Mutating a minibinder against a Tox-PL-2 domain

The surface this binder covers is made mostly of loops, with a small contribution from helix, and it mixes aromatic and aliphatic side chains with polar and acidic ones. It belongs to a Tox-PL-2 domain-containing protein from Cyanobacteriota, and the sequence used may be a single domain of that protein. Every structure and outcome here is computed, with no measurement behind it.

Target sequence: MQEVLCLTNGADDSVIADLEEAIGNLVVRFPLLHCEECARTLKRWLKQRGIPGKLWRLSTQYDNEDFILSDRLEQQGCSETITENGVHYGVEVYGKIFDNLSRQGLSLEDWVQDFTSLSNQFTVEVIEEF

Starting binder, 86 residues: GKVRFIPVSIIKGIIRGFLLEKENGRLRLLARTAVKKSDYDNLKDFLADFVKEAKVDPRDFSRVEVKDEALPPPEMLTLDLLEVLQ

A model of the two together, with the target as the first chain:
């Protein structure tokens, strides 16, 4: 098993796919409105395994933009806001961002484009690298 | 109880409208649209089209909340839908 120790660099596709499946199984356990708890739990899980990542925060641009809608949820028949304060979190692992809205991670571009707000303008930033 | 309202933004030449329902602390989307500001002479015409296309009764909606980049922040203009549609 030569790839077990290479998760940070040089990992092969099967090891990364197994990791992404495990992450997907973890993040979908968190209900709507629990994105911060999801991100913290995934971060802790990754740090315990020596796997680097980035904590991303997406925020609505203006005051009083308290809702964010997700295309992923609408495709699943859910029209509810994913936040009550205009903020959503995700964790990037090997170029894909994971959150509590789907099993699969998304590229940064696809992740940002998944969301809609009143103004449809967002501030997107890395708030921690680990 | 249910409260239904219509947030609207007018930013960078786009009017975005949302028909929202808030019940028991949960906020849910009933309909949304995005159109060019240049296609409408005024907010009334946009709201009339939006409500008609979404097939909702305007009497069910308590207010319209407008964020227009041409207005000074930080306040959102609140309007009565039935008064606007007259």
């Amino acid at each position: 098993m030569q790839e077990v120790l290479c998760l940070t660099n040089g990992a092969d596709d099967s090891v990364i796919a197994d990791l992404e499946e495990a992450i997907g199984n973890l993040v979908v356990r968190f209900p709507l409105l629990h994105c911060e708890e999801c991100a913290r739990t995934l971060k802790r899980w990754l740090k315990q395994r020596g796997i680097p990542g980035k904590l991303w925060r997406l925020s609505t641009q203006y005051d009083n933009e308290d809702f964010i809608l997700s295309d992923r949820l609408e495709q699943q028949g859910c029209s509810e806001t994913i936040t009550e304060n205009g903020v959503h979190y995700g964790v990037e692992v090997y170029g894909k961002i994971f959150d509590n809205l789907s099993r699969q991670g998304l590229s940064l571009e696809d992740w940002v484009q998944d969301f809609t707000s009143l103004s449809n303008q967002f501030t997107v930033e890395v708030i921690e690298e680990f | 109880g249910k409260v239904r309202f219509i947030p609207v933004s007018i930013i960078k030449g786009i009017i975005r409208g949302f028909l929202l329902e808030k019940e028991n602390g949960r906020l849910r989307l009933l309909a949304r649209t995005a159109v060019k500001k240049s296609d409408y002479d005024n907010l009334k015409d946009f709201l009339a089209d939006f409500v008609k296309e979404a097939k909702v009764d305007p009497r069910d909606f308590s207010r319209v909340e407008v964020k227009d980049e041409a207005l000074p922040p930080p306040e959102m203009l609140t309007l009565d839908l039935l008064e606007v549609l007259q």

Each round mutates the incumbent, the best design so far, and is judged against it.

Round 1 combines S9T and R26K. Binder S9, on the first strand, lies against target L118 and hydrogen-bonds to its backbone, while R26, on the third, forms a salt bridge with target E80. The pair is strongly disfavored by the calculation, and no reliable pose emerges. An added methyl group or a shorter reach to the acid could be responsible, but the two cannot be separated.

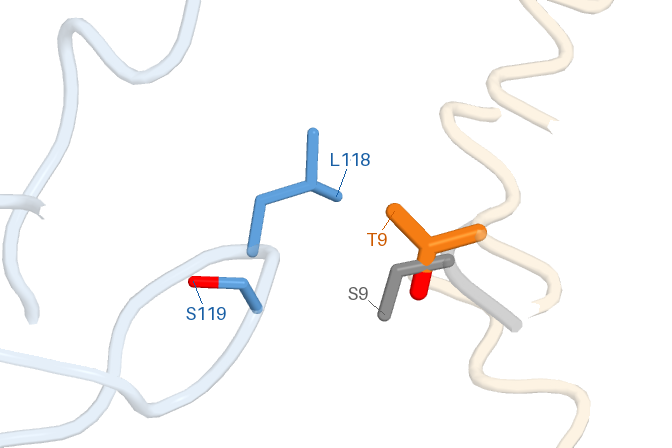
S9T beside target L118 and S119, with the old side chain gray, the new one orange and target residues blue. Here and below, any dashes link polar atoms that lie close in one sampled model; only those that persist from model to model count as bonds in the text.

Round 2 makes R26P alone, replacing the partner of target E80. This is predicted to impair binding severely, and the binder's placement becomes uncertain. Proline lacks both the charge and a backbone NH, so it may disturb the strand as well as remove the salt bridge.

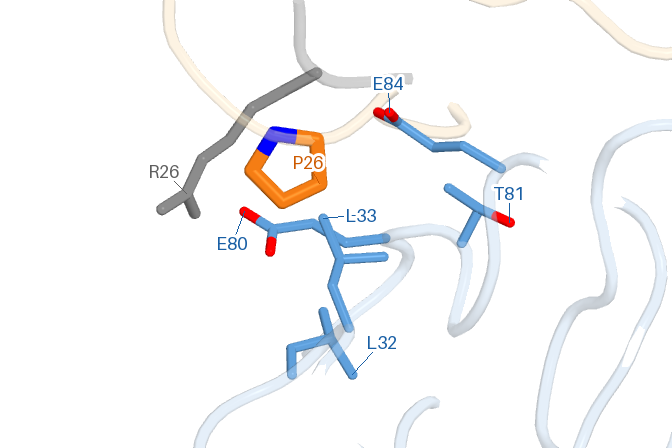
R26P with target E80, T81 and E84.

Round 3 tries L20E on the second strand, where the leucine rests on target F67. The modelled interaction gets much weaker. There is no trustworthy complex to inspect, but a carboxylate probably suits neither an aromatic partner nor an already acidic neighborhood.

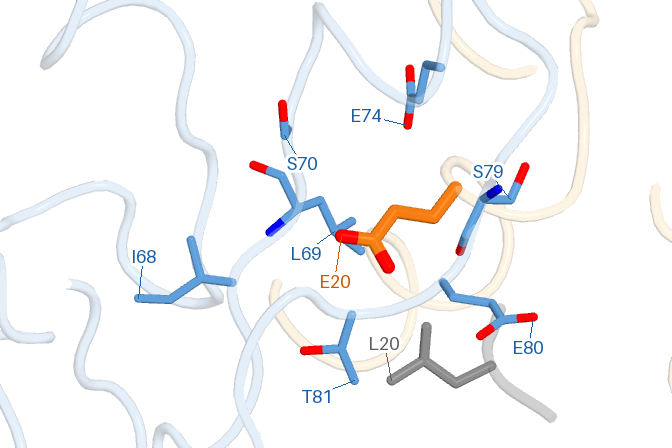
L20E, overlaid on the incumbent's pose, near target L69, E74, S79 and E80.

Round 4 introduces R16V on the same strand, changing a residue that lies against target N120. Predicted binding diminishes sharply, with no dependable pose. Valine may be too short and nonpolar to replace arginine along this loop.

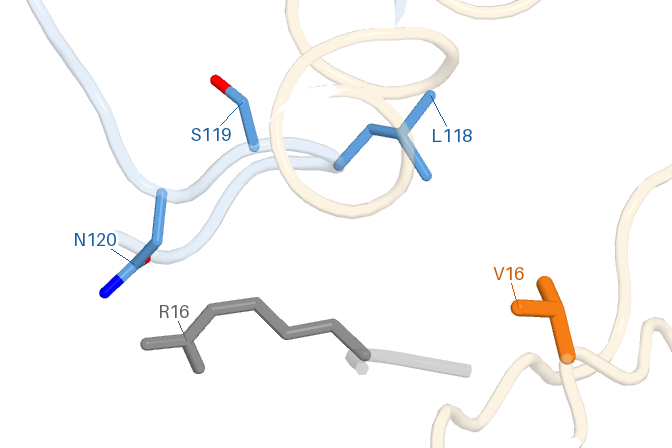
R16V, placed on the incumbent's pose, with target L118, S119 and N120.

Round 5 pairs S9E with L27M. Binder S9 hydrogen-bonds to target L118, and third-strand L27 touches target F67 and T81, pairing backbones with the latter. The variant is disfavored by the calculation. E9 contacts target L118 and S119 without the hydrogen bond, while M27 keeps T81 but leaves F67. Binder R16 gains hydrogen bonds to target S117, L118 and N120, but binder I11 and K12 lose their links to target S119 and Q121. The losses seem to outweigh the gains, though neither mutation can be singled out.

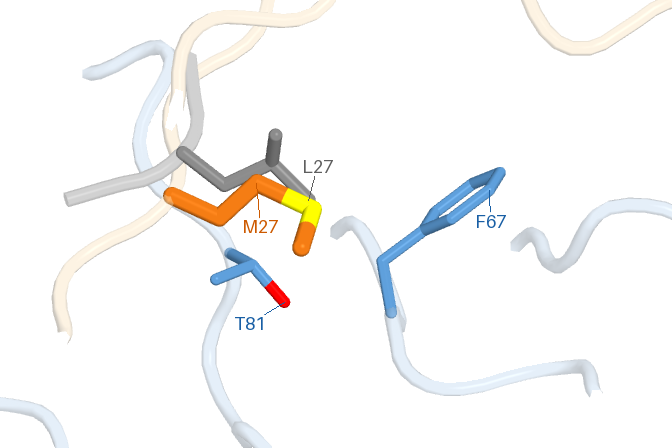
L27M beside target F67 and T81.

Round 6 tests L20I, again at the contact with target F67. The modelled interaction gets far weaker, and the pose is unresolved. Since both glutamate and isoleucine fare badly, the site probably needs leucine's shape as well as its hydrophobicity.

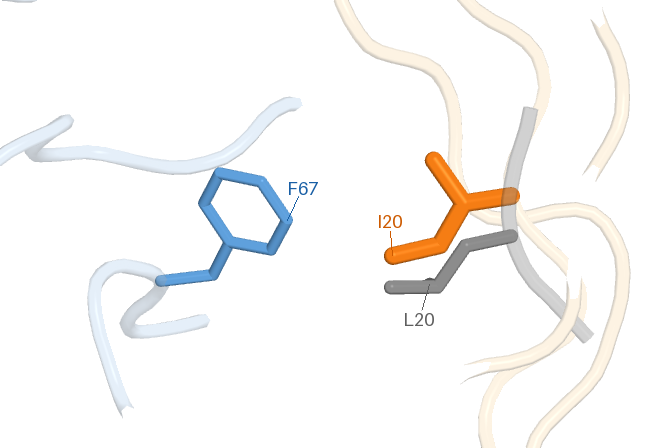
L20I next to target F67.

Round 7 makes L29A on the third strand. The leucine touches target L69, and its backbone pairs with that of target S79. The calculation heavily disfavors the mutation and yields no convincing complex. Lost packing may matter in this background, but that is only an inference.

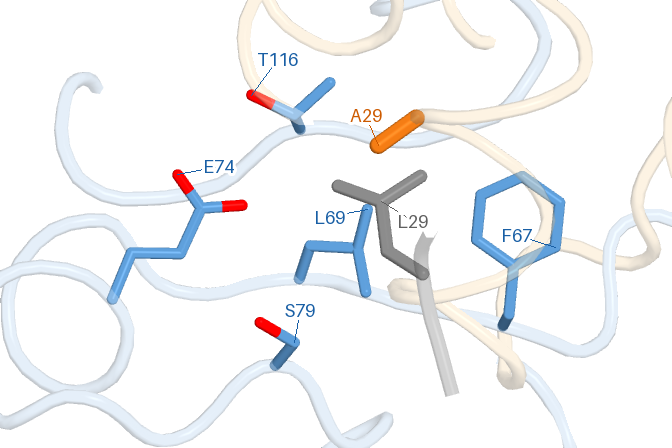
L29A, superposed on the incumbent's pose, with target F67, L69 and S79.

Round 8 tries K67L on the fourth strand, where the lysine leans on target Y62. This is predicted to boost binding greatly, and the variant becomes the incumbent. Binder L67 keeps Y62 and adds target E65 and L118. Binder P7 and M76 also reach L118, although binder L27 leaves target F67. Leucine plausibly completes a nonpolar cluster without the cost of partly burying a charge.

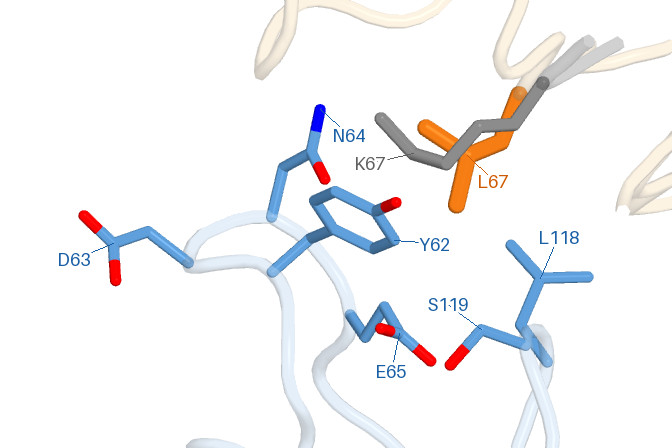
K67L among target Y62, E65 and L118.

Round 9 adds L29S to the K67L design, at the leucine that meets target L69 and S79. The modelled interaction gets stronger, so the mutation is carried forward. Serine retains the L69 contact and backbone pairing, though another hydrogen bond to S79 disappears. Binder I11, K12 and R32 gain packing against target Y62, Q121 and L69, respectively. A small polar residue may let the sheet settle differently. Alanine was tested before K67L, so the contrast could reflect either the hydroxyl or the background.

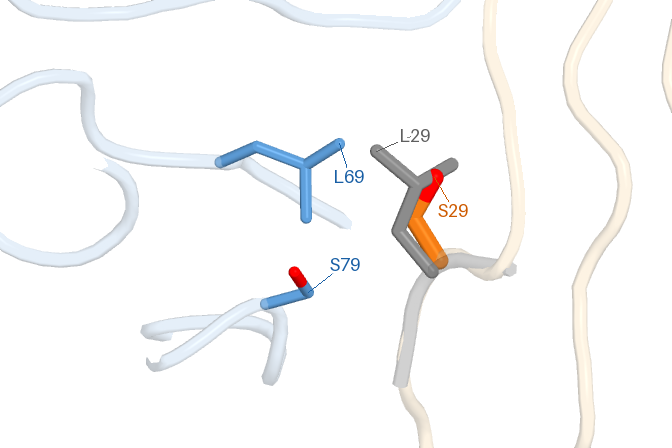
L29S with target L69 and S79.

Round 10 makes F18N on the second strand, where the ring spans target F67, L69, T116, S117 and L118. It is predicted to impair binding badly, leaving no credible pose. A small amide is unlikely to cover this broad, partly nonpolar patch.

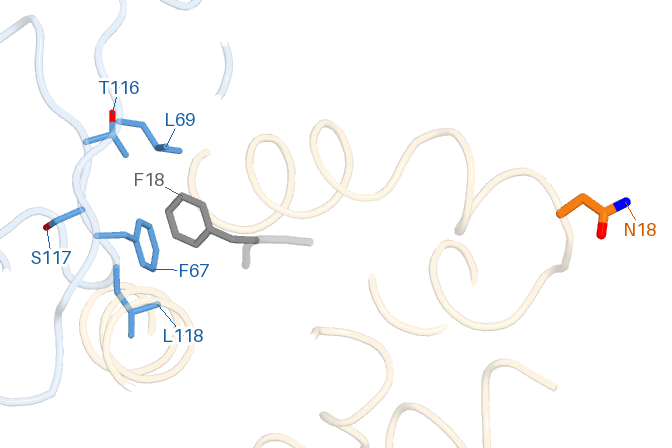
F18N, laid over the incumbent's pose, facing target F67, L69 and T116 through L118.

Round 11 tests K12Y in a binder loop, where lysine touches and hydrogen-bonds to target Q121. The calculation strongly disfavors it and cannot place the binder with confidence. A rigid ring may be unable to reproduce the flexible lysine's polar contact.

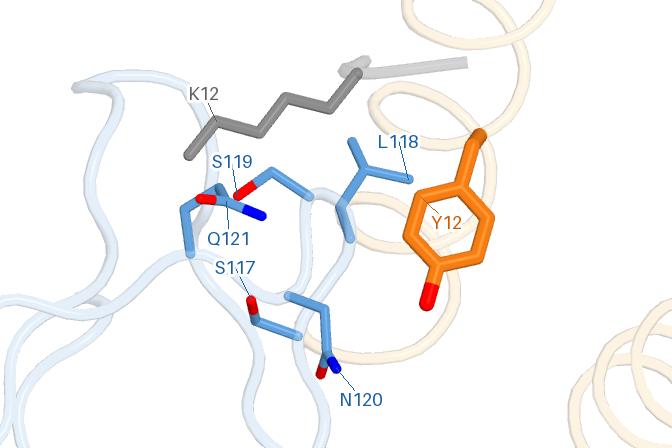
K12Y, mapped onto the incumbent's pose, along target S117 through Q121.

Round 12 combines R32W and M76V. Third-strand R32 touches target L69, forms a salt bridge with D71 and hydrogen-bonds to T116; binder loop residue M76 contacts target N64 and L118. Predicted binding is about unchanged, and the incumbent stays. W32 touches only T116 and V76 only N64, while binder R16 gains a hydrogen bond to the backbone of target S119. The lost contacts may be dispensable, or the effects may cancel.

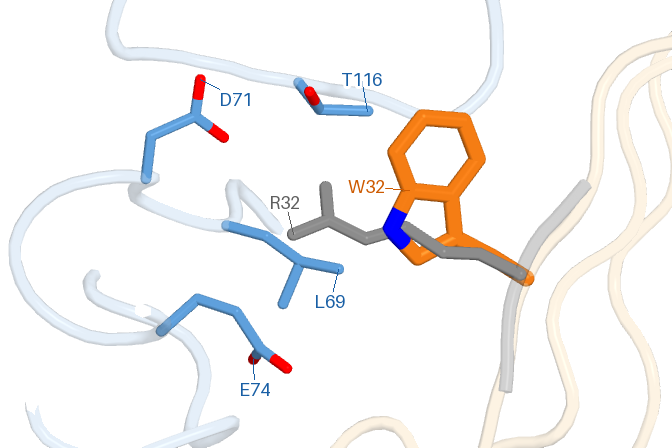
R32W near target L69, D71, E74 and T116.

Round 13 joins P7D with S29T. First-strand P7 sits against target F67 and L118, and binder S29 meets target L69 and S79. The modelled interaction holds roughly level, and neither mutation is kept. D7 retains only L118, T29 preserves serine's contacts, and binder L27 shifts its packing from target T81 to F67. That shift might compensate for the missing proline.

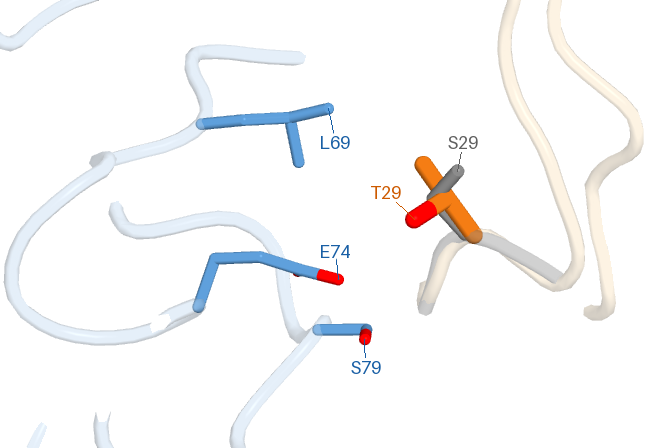
S29T beside target L69, E74 and S79.

Round 14 makes L27T, where leucine touches target T81 and pairs with its backbone. The calculation shows no real preference, so leucine remains. Threonine preserves both interactions, although binder K12 loses its packing against target Q121. In this background the main chain probably matters more than the side chain.

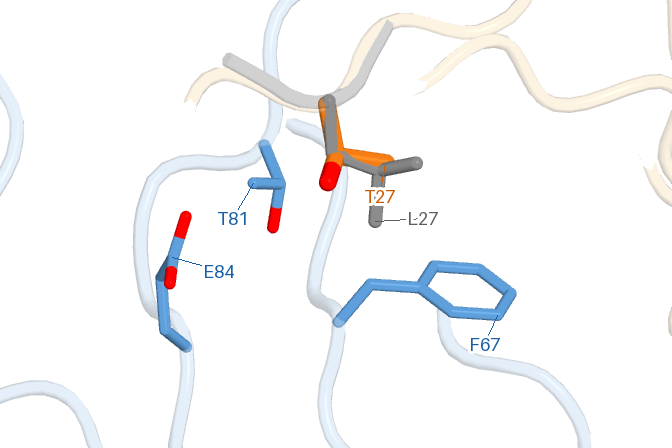
L27T with target F67, T81 and E84.

Round 15 tries S29I at the contact with target L69 and S79. It is predicted to diminish binding. Isoleucine keeps both partners and adds a hydrogen bond to S79, but binder P7 loses target F67. As with leucine, a bulky side chain here may compromise the fit elsewhere.

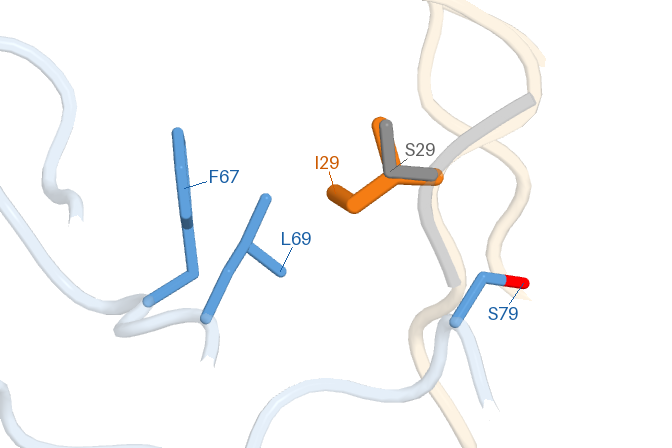
S29I near target F67, L69 and S79.

Round 16 introduces F18S, replacing the ring that bridges target F67, L69 and T116 through L118. The modelled interaction gets much weaker, with no reliable arrangement of the chains. Like asparagine, serine probably leaves too much of the patch uncovered.

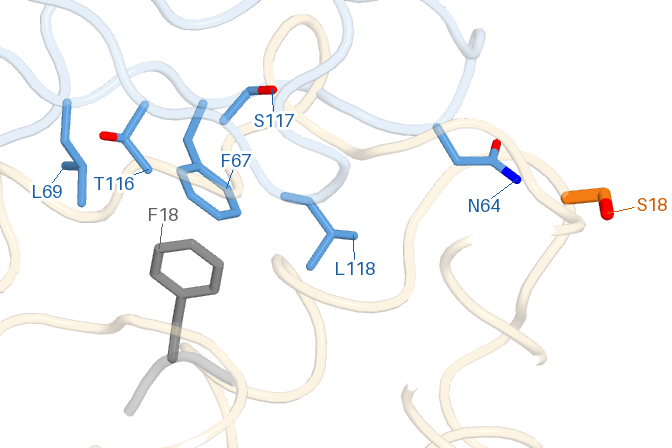
F18S, overlaid on the incumbent's pose, with target F67, L69, T116 and L118.

Round 17 combines two binder loop mutations, F61V and P74G. F61 has no persistent target contact, while P74 rests on target Y62. The pair is predicted to improve binding and becomes the incumbent. V61 likewise makes no lasting contact, G74 only grazes target N64, and binder R32 loses its salt bridge with target D71. These contacts do not explain the gain, and neither mutation can take sole credit.

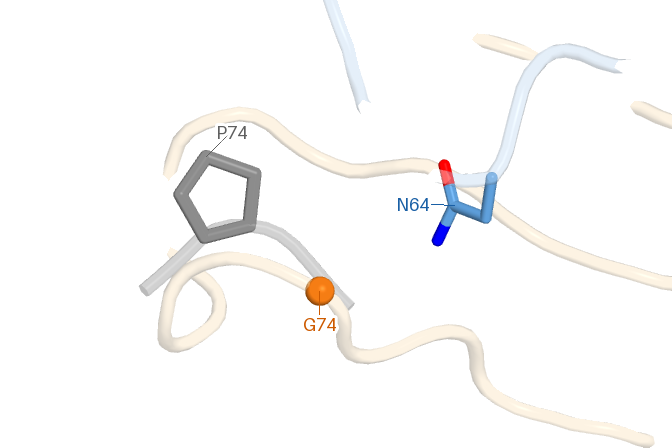
P74G near target N64, with the earlier binder laid onto the new pose.

The best design overall carries L29S, F61V, K67L and P74G. The calculation strongly favors it over the start and models its interface with confidence.

Final binder: GKVRFIPVSIIKGIIRGFLLEKENGRLRSLARTAVKKSDYDNLKDFLADFVKEAKVDPRDVSRVEVLDEALPPGEMLTLDLLEVLQ

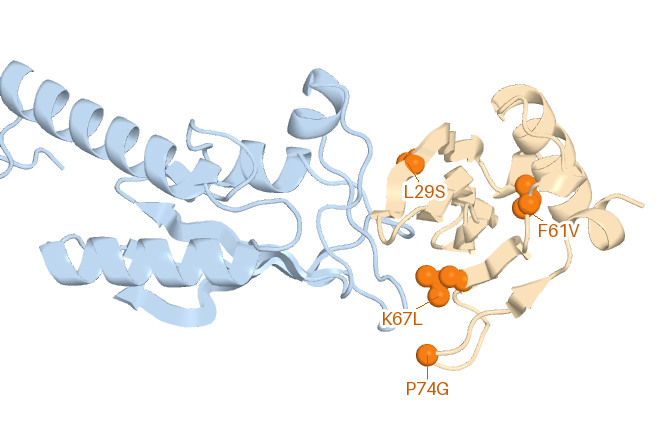
The whole final complex, with the target pale blue, the binder pale orange and side chains that differ from the start as orange spheres.

The predictions favor a binder that covers target Y62, F67, L69 and L118 with well-fitted nonpolar side chains: phenylalanine at binder position 18 and leucines at 20 and 67. Around that core they favor keeping binder R16 against target N120, K12 against target Q121 and R26 against target E80. The hydrogen bond from binder S9 to target L118 also looks useful, though S9 was never mutated alone.

The binder's third strand pairs with the backbone of target S79 and T81. With L67 present, the calculation prefers serine to leucine or isoleucine at binder position 29 and accepts leucine or threonine at 27. Binder positions 7, 32 and 76 appear tolerant, and V61 with G74 is favored, all on the evidence of paired mutations. The binder changes it most clearly argues against are small polar residues at 18, glutamate or isoleucine at 20, tyrosine at 12, valine at 16, proline at 26 and, at least in the starting background, alanine at 29.